# Reshaping a nanobody against a DUF1922 protein, swap by swap

A tryptophan sits on a helix near the end of our target, offering a broad aromatic face and a ring nitrogen that can donate a hydrogen bond. The target is a DUF1922 domain-containing protein from Methanomicrobiales, and our binder is a nanobody.

Here is the target: MFLVIRCGGCSHMMTAPDYRHHMLCPVCGVTTALEGTRVYVTCRERAVAENIAEQLVRIFARRHGKDLTEEELHMLRQRFAAWERQSGWF

And here is the starting nanobody: DVQLVESGGGLVQPGGSLRLSCAASGFTLSTFDTGWFRQAPGKEREFIGAIFWGVDDAFYAVSEWGRFTISRDNSKNTLYLQMNSLRPEDTAVYYCAALPFDEKRSRYGLDYWGQGTLVTVSS

In silico complex, binder last:
Amino acid sequence: MFLVIRCGGCSHMMTAPDYRHHMLCPVCGVTTALEGTRVYVTCRERAVAENIAEQLVRIFARRHGKDLTEEELHMLRQRFAAWERQSGWF
Amino acid sequence: DVQLVESGGGLVQPGGSLRLSCAASGFTLSTFDTGWFRQAPGKEREFIGAIFWGVDDAFYAVSEWGRFTISRDNSKNTLYLQMNSLRPEDTAVYYCAALPFDEKRSRYGLDYWGQGTLVTVSS
């Protein structure tokens, strides 16, 4: 499984395999511990996770860098799950 | 009462462009998740992308597509799919769909589908 997370240093959206404990940010070089980090979505395929991460960058830019609320995050995860049932995309 | 009607399909040459429309009646599109699927002959239905309620941008199944853009015109209650640089493998029936923004109804898989519009890309 692949996690979509945000770098703790520069807020860059990243993907990580779920067996990792830490991820190095390719942009700022800060290492983010995966334990306790907000996970936006979990995907089976790396390419899907990277696609979602790229699109979240656009959302955060429109929000001037403000993170999603817990309610918004819950709705996002539900939306991906609902649309995945229609196509097996995830 | 609730209806989604796709239009704009047809025959187009490779490299061409086409804009599909999905007109909604009986409900307000902007209060639903709305998006596009396609199904080529003999293949499974493929998700293209959707605009989710509460998020103004579309999410796409594969970012390297780059060729497709989803937009919504709320004044016309219409969802659009702009397709550029079309290829023969884009030949399919294209469907729009709406999923109610109600967690209880979405749990039951309740959604609305159009009848589809055929796009044929042929040299």

That tryptophan is Trp83, counting straight along the chain, as we will for the nanobody too. Every structure and binding effect here is a computed prediction and may be mistaken. Each mutant was made from the best design so far, the working design, and compared with it.

## 1. F52L

With F52L, the complex was predicted to hold about as before. This swap traded an aromatic ring in CDR2 for a smaller, branched side chain. Neither version could be placed reliably on the target, and the starting sequence remained the working design.

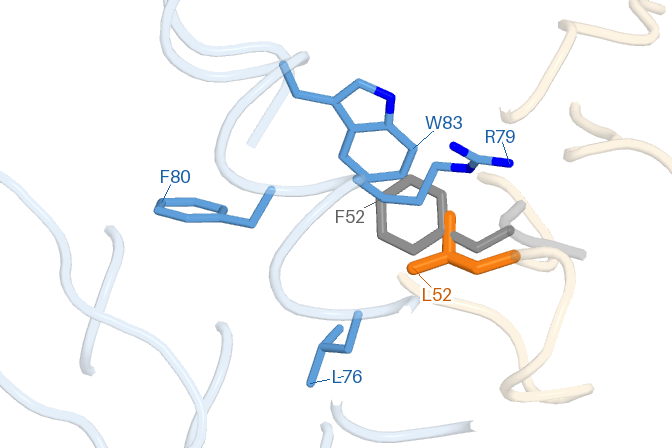
F52L, with the old side chain in gray, the new one in orange, and target Leu76, Arg79, Phe80 and Trp83 in blue. The close-ups each come from a single predicted structure, whose polar contacts are dashed; the text goes by what most predictions agree on, which may be fewer bonds.

## 2. D33R/E103T

The predicted consequence of D33R/E103T for complex formation was a loss. The swaps reversed a negative charge in CDR1 and removed another in CDR3. Without a trustworthy pose, we cannot trace the result to any contact.

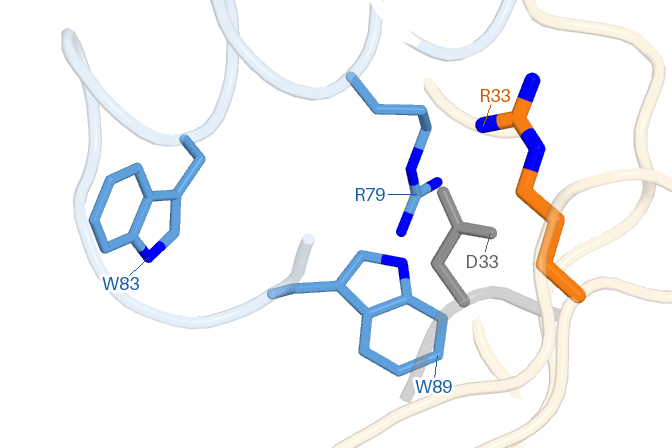
D33R beside target Arg79, Trp83 and Trp89.

## 3. T34M/F101D

Carrying T34M/F101D, the binder roughly matched the working design in predicted binding. CDR1 gained a longer, greasier side chain, and CDR3 exchanged a ring for an acid. The pose stayed uncertain, and neither swap was kept.

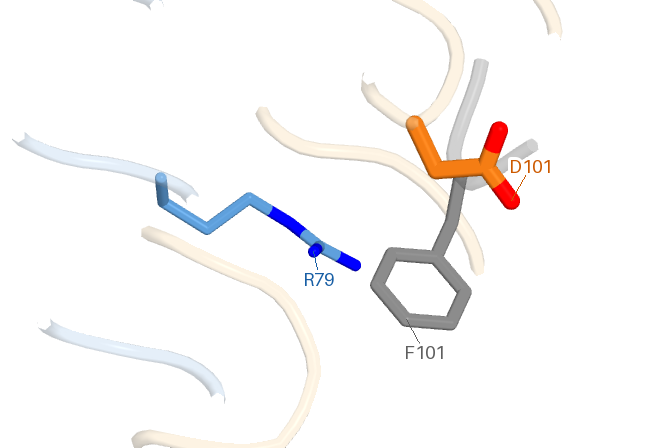
F101D near target Arg79, with the old binder laid onto the new pose.

## 4. D33R/D57K

Owing to D33R/D57K, the modelled complex weakened. Aspartates in CDR1 and CDR2 both became positive. That might suit an arginine-rich site poorly, but there was no dependable pose to confirm it.

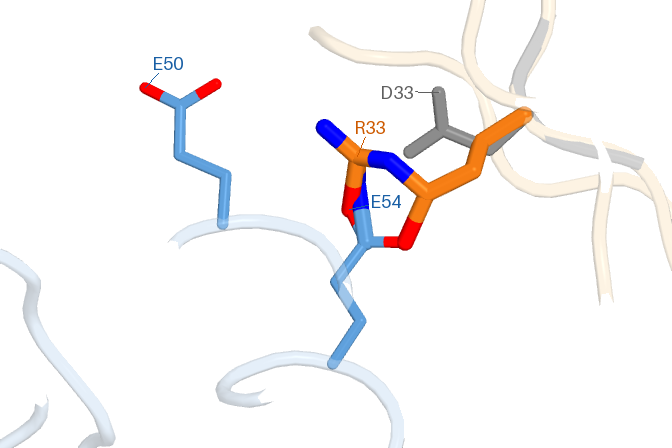
D33R near target Glu50 and Glu54, with the old binder laid onto the new pose.

## 5. F52R

For F52R, the computed effect on binding was a loss. A flexible, charged side chain replaced the CDR2 ring. The binder's placement remained unresolved, so contacts offered no explanation.

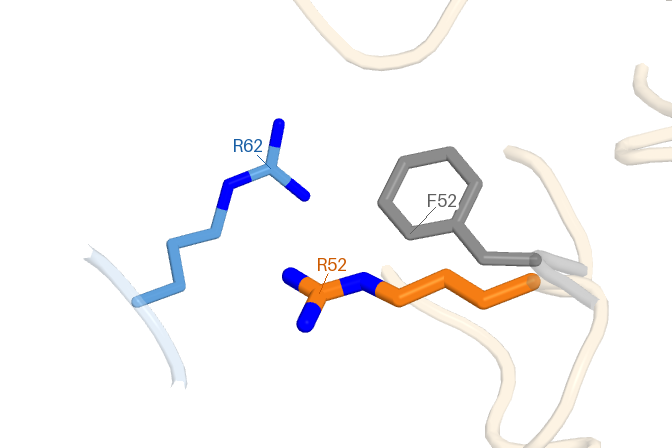
F52R near target Arg62, with the old binder laid onto the new pose.

## 6. W53Q

Carrying W53Q, the binder was predicted to interact far more strongly than the working design. A well-defined pose appeared, yet the new CDR2 glutamine only grazed target Met75 and Arg79. The benefit probably came from removing a bulky tryptophan that had kept the loop from seating. This mutant became the working design.

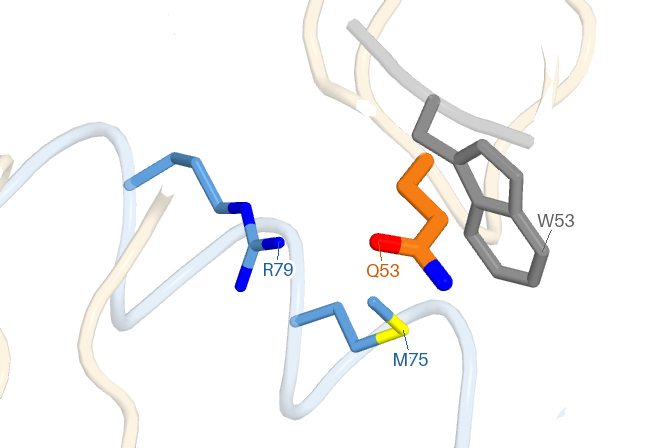
W53Q beside target Met75 and Arg79.

## 7. S106W

Owing to S106W, the complex was predicted to weaken sharply. In CDR3, Ser106 had hydrogen-bonded to target Gln78 and made a backbone hydrogen bond with target Arg85. With tryptophan, no convincing pose remained, suggesting that this polar spot could not accommodate a large ring.

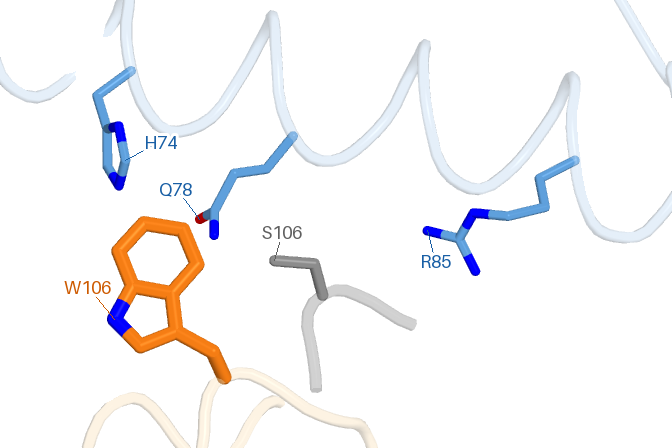
S106W laid onto the earlier design's pose, near target His74, Gln78 and Arg85.

## 8. G54N/Y108Q

G54N/Y108Q brought a loss in predicted binding. In CDR2, glycine had skimmed target Glu72 and Met75, whereas asparagine hydrogen-bonded to target Arg79. In CDR3, tyrosine had rested against target Ala82, Trp83 and Gln86, with hydrogen bonds to Trp83 and Gln86, and glutamine kept none of this.

The pose also shifted, taking binder Phe37 and Phe47 off target Trp89. Losing the tyrosine is a plausible cause, though the swaps came together.

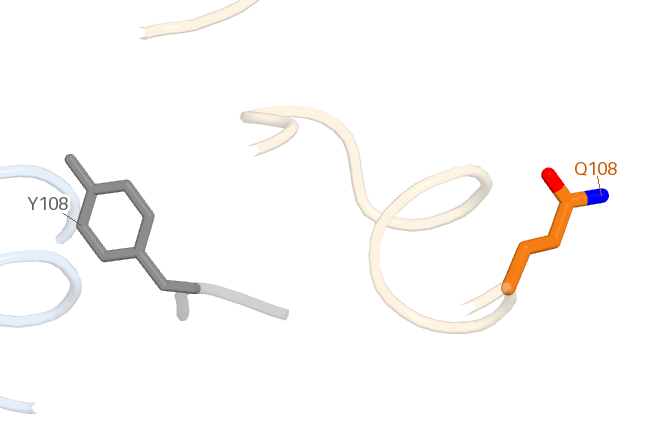
Y108Q, with the old binder laid onto the new pose and no target residue near enough to draw.

## 9. R107P

Carrying R107P, the binder formed a weaker modelled interaction than the working design. The CDR3 arginine had only brushed target Ala82, Arg85 and Gln86, and proline settled against Ala82. Binder Glu103 replaced Ser106 in hydrogen-bonding to target Gln78, while framework contacts with target Val48 and Glu54 disappeared. Proline's rigid backbone may have bent the loop unfavorably.

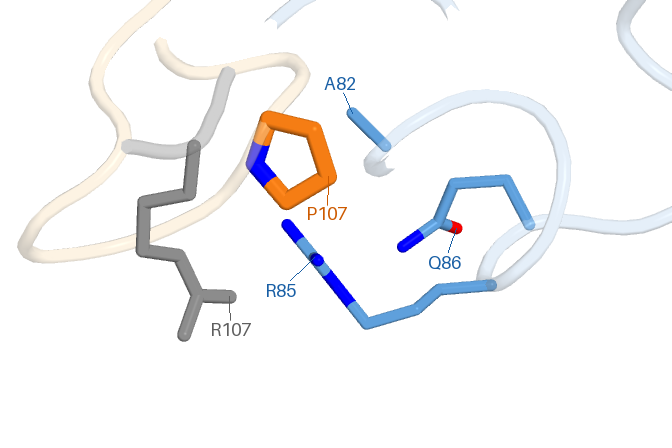
R107P beside target Ala82, Arg85 and Gln86.

## 10. F101Q/R107K

Owing to F101Q/R107K, the predicted complex strengthened. Curiously, both CDR3 positions gave up contact. Phe101 had lain against target Gln78, Arg79 and Ala82, but glutamine scarcely reached Arg79, and Lys107 found no lasting partner.

Elsewhere, binder Asp33 and Phe37 closed onto target Trp83, with Asp33 accepting a hydrogen bond. That may have outweighed the losses, which included a salt bridge from binder Asp57 to target Arg62. Neither swap can take sole credit, and both entered the working design.

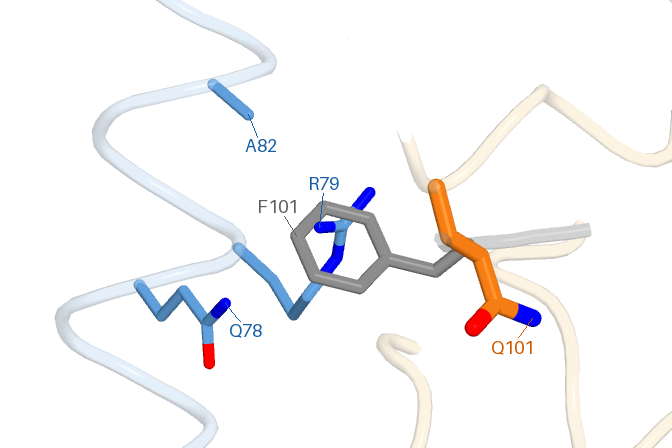
F101Q beside target Gln78, Arg79 and Ala82.

## 11. F59Y

The computed consequence of F59Y was a large loss of binding. In CDR2, Phe59 had nestled among target Ile52, Leu56, Ile59, Leu76 and Phe90. Tyrosine added just a hydroxyl, yet the pose became unreliable. Burying a polar group in such oily surroundings was probably too costly.

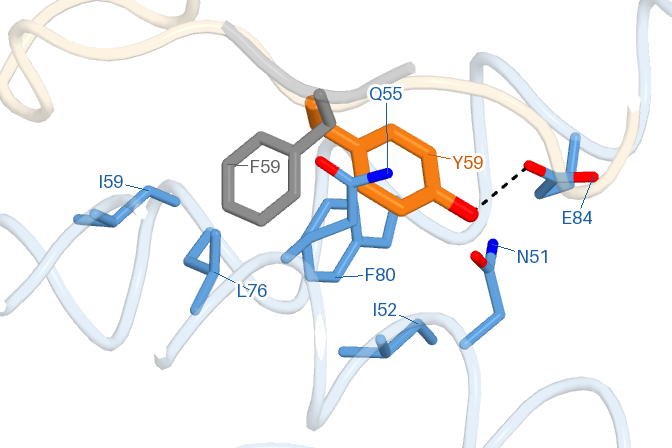
F59Y amid target residues including Ile52, Gln55, Ile59, Leu76 and Phe80.

## 12. F52W

Carrying F52W, the binder was expected to bind far more weakly than the working design. Its Phe52 had fitted against target Leu76, Arg79, Phe80, Trp83 and Phe90. Tryptophan left no credible pose, presumably because the larger ring did not fit that space.

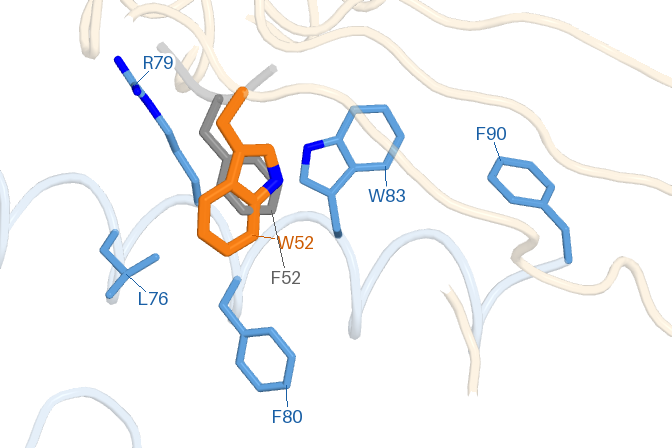
F52W among target Leu76, Arg79, Phe80, Trp83 and Phe90.

## 13. L99F

Owing to L99F, the modelled complex grew stronger. The CDR3 leucine had touched target Trp83, and phenylalanine kept that contact while also reaching target Trp89. A broad, flat ring seems well suited to spanning these tryptophans. The swap joined the working design.

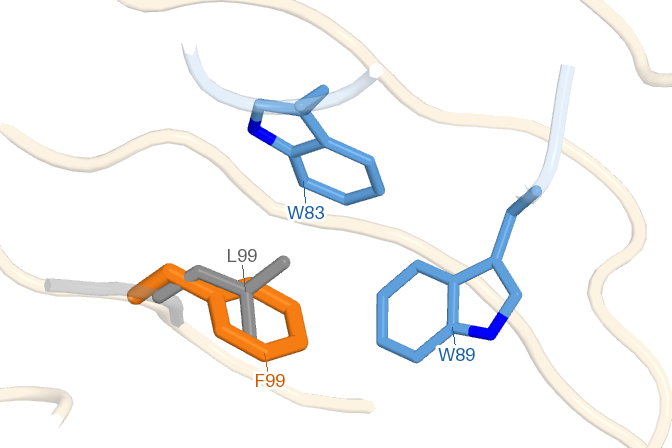
L99F beside target Trp83 and Trp89.

## 14. V55D

For V55D, the predicted result was a steep loss of binding. This CDR2 valine had leaned on target Glu72, Met75 and Leu76, and with aspartate the binder had no secure placement. A negative charge was likely unwelcome beside a glutamate and hydrophobic side chains.

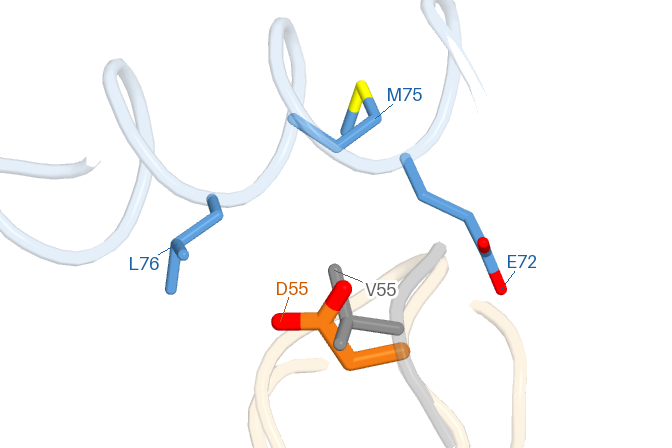
V55D laid onto the earlier design's pose, near target Glu72, Met75 and Leu76.

## 15. F52L/E103L

Carrying F52L/E103L, the binder had a weaker computed interaction than the working design. Its Leu52 retained target Arg79, Trp83 and Phe90 but lost Leu76 and Phe80. In CDR3, position 103 traded a salt bridge with target Arg85 for packing against Ala82, Trp83 and Gln86. That packing and new backbone hydrogen bonds to target Arg79 apparently did not compensate, though either swap could be responsible.

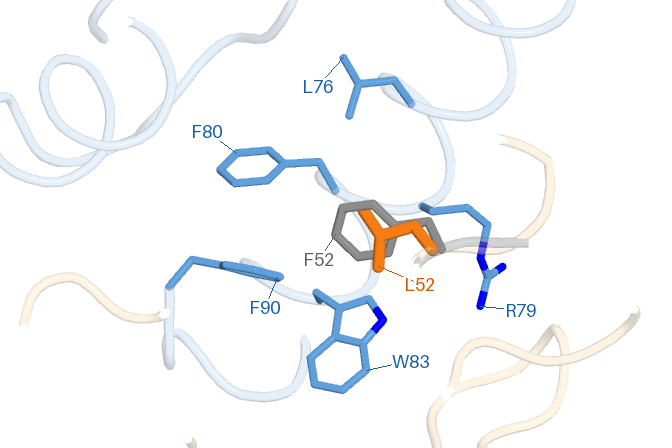
F52L among target Leu76, Arg79, Phe80, Trp83 and Phe90.

## 16. F52M

Owing to F52M, the complex was predicted to weaken greatly, and its pose became uncertain. Methionine is hydrophobic, but its flexible chain was probably a poor substitute for a flat ring against target Phe80, Trp83 and Phe90.

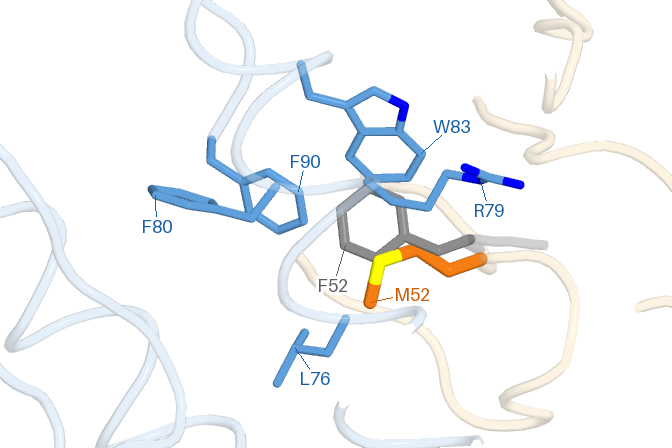
F52M among target Leu76, Arg79, Phe80, Trp83 and Phe90.

## 17. G54S

The modelled consequence of G54S was a large loss of binding. Serine pressed against target Glu72 and Met75, which glycine had only skimmed. Neighboring binder Val55 left those residues for target Leu68, and binder Asp33 lost its hydrogen bond to target Trp83. This turn may need glycine's small size or backbone freedom, which would also fit the earlier asparagine mutant.

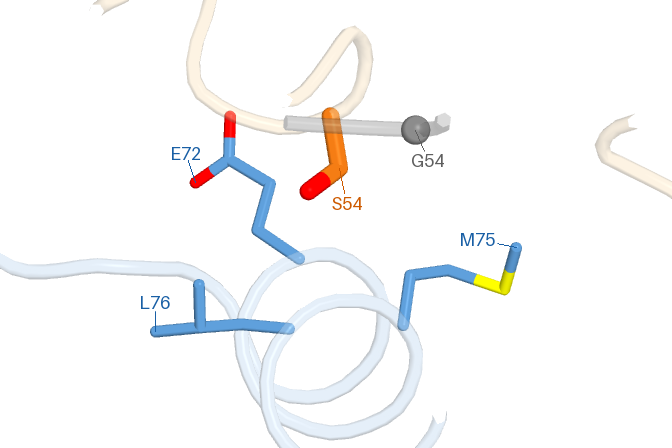
G54S beside target Glu72, Met75 and Leu76.

## 18. D57S

Carrying D57S, the binder was predicted to hold the target less tightly than the working design did. Serine preserved this CDR2 position's contact with target Ile59 but gave up the salt bridge to target Arg63, and binder Gln53 slipped off target Met75. The missing charge pair is the likeliest explanation.

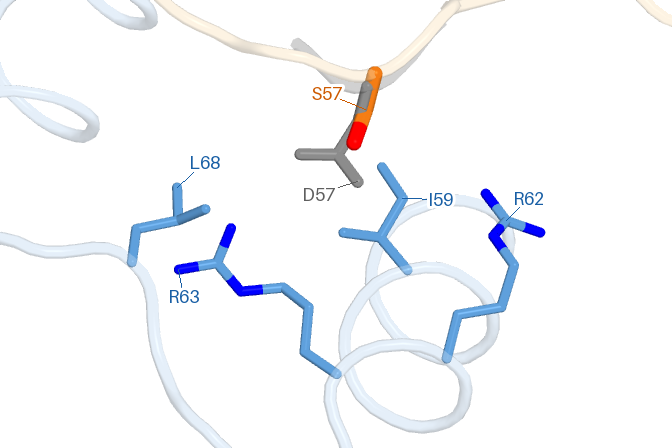
D57S near target Ile59, Arg62, Arg63 and Leu68.

## 19. F52L/E103D

Owing to F52L/E103D, the computed complex became much weaker. Binder Leu52 kept only target Arg79 and Trp83, while the shorter acid at binder position 103 switched its salt bridge from target Arg85 to Arg79. Both swaps may have contributed. F52L alone had made little difference at the start, perhaps because there was then no settled interface to disturb.

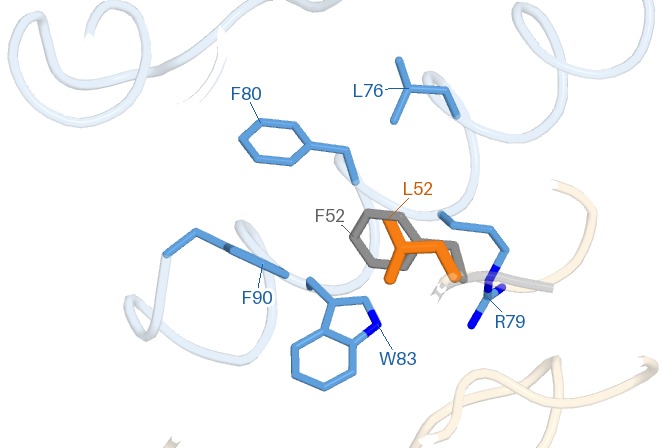
F52L beside target Leu76, Arg79, Phe80, Trp83 and Phe90.

## What this target wants from a binder

The best design was mutant 13, carrying W53Q/L99F/F101Q/R107K. It had a confidently modelled interface and was predicted to bind far better than the start.

Here is its sequence: DVQLVESGGGLVQPGGSLRLSCAASGFTLSTFDTGWFRQAPGKEREFIGAIFQGVDDAFYAVSEWGRFTISRDNSKNTLYLQMNSLRPEDTAVYYCAAFPQDEKRSKYGLDYWGQGTLVTVSS

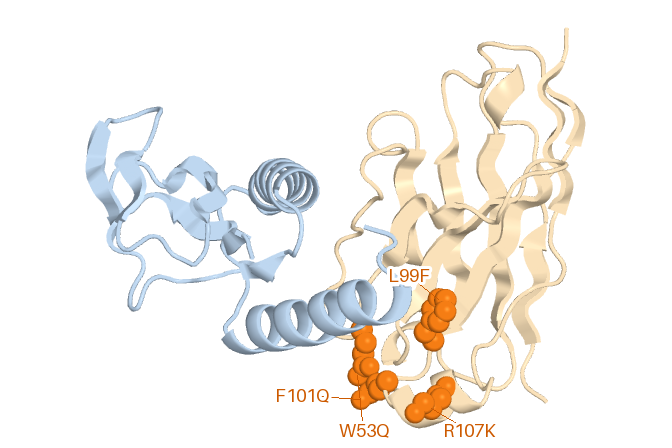
The whole final complex, with the target in pale blue, the binder in pale orange, and side chains that differ from the start as orange spheres.

So we come back to target Trp83. The predictions favored an aromatic core around it, with binder Phe52 reaching across to target Leu76, Phe80 and Phe90, and binder Phe99 spanning target Trp83 and Trp89. Framework Phe37 and Phe47 extended that cluster, while binder Phe59 covered the aliphatic patch around target Leu56. Fit appeared to matter closely: the predictions argued against a larger ring or a flexible chain at binder position 52, and against a hydroxyl at 59.

Beside that core, they favored a CDR2 turn with glutamine in place of tryptophan at 53, glycine at 54 and a nonpolar valine at 55. In CDR3, they favored Gln101 and Lys107 as a pair, a small polar residue at 106, no proline at 107 and, less certainly, tyrosine at 108.

Finally, they favored acids facing the target's arginines: binder Asp33 with Arg79, Asp57 with Arg63 and Glu103 with Arg85, although only Asp57 was tested alone. By these predictions, a binder should keep those charges paired, keep polar groups out of the hydrophobic patch, and avoid bulk that could stop its phenylalanines from seating.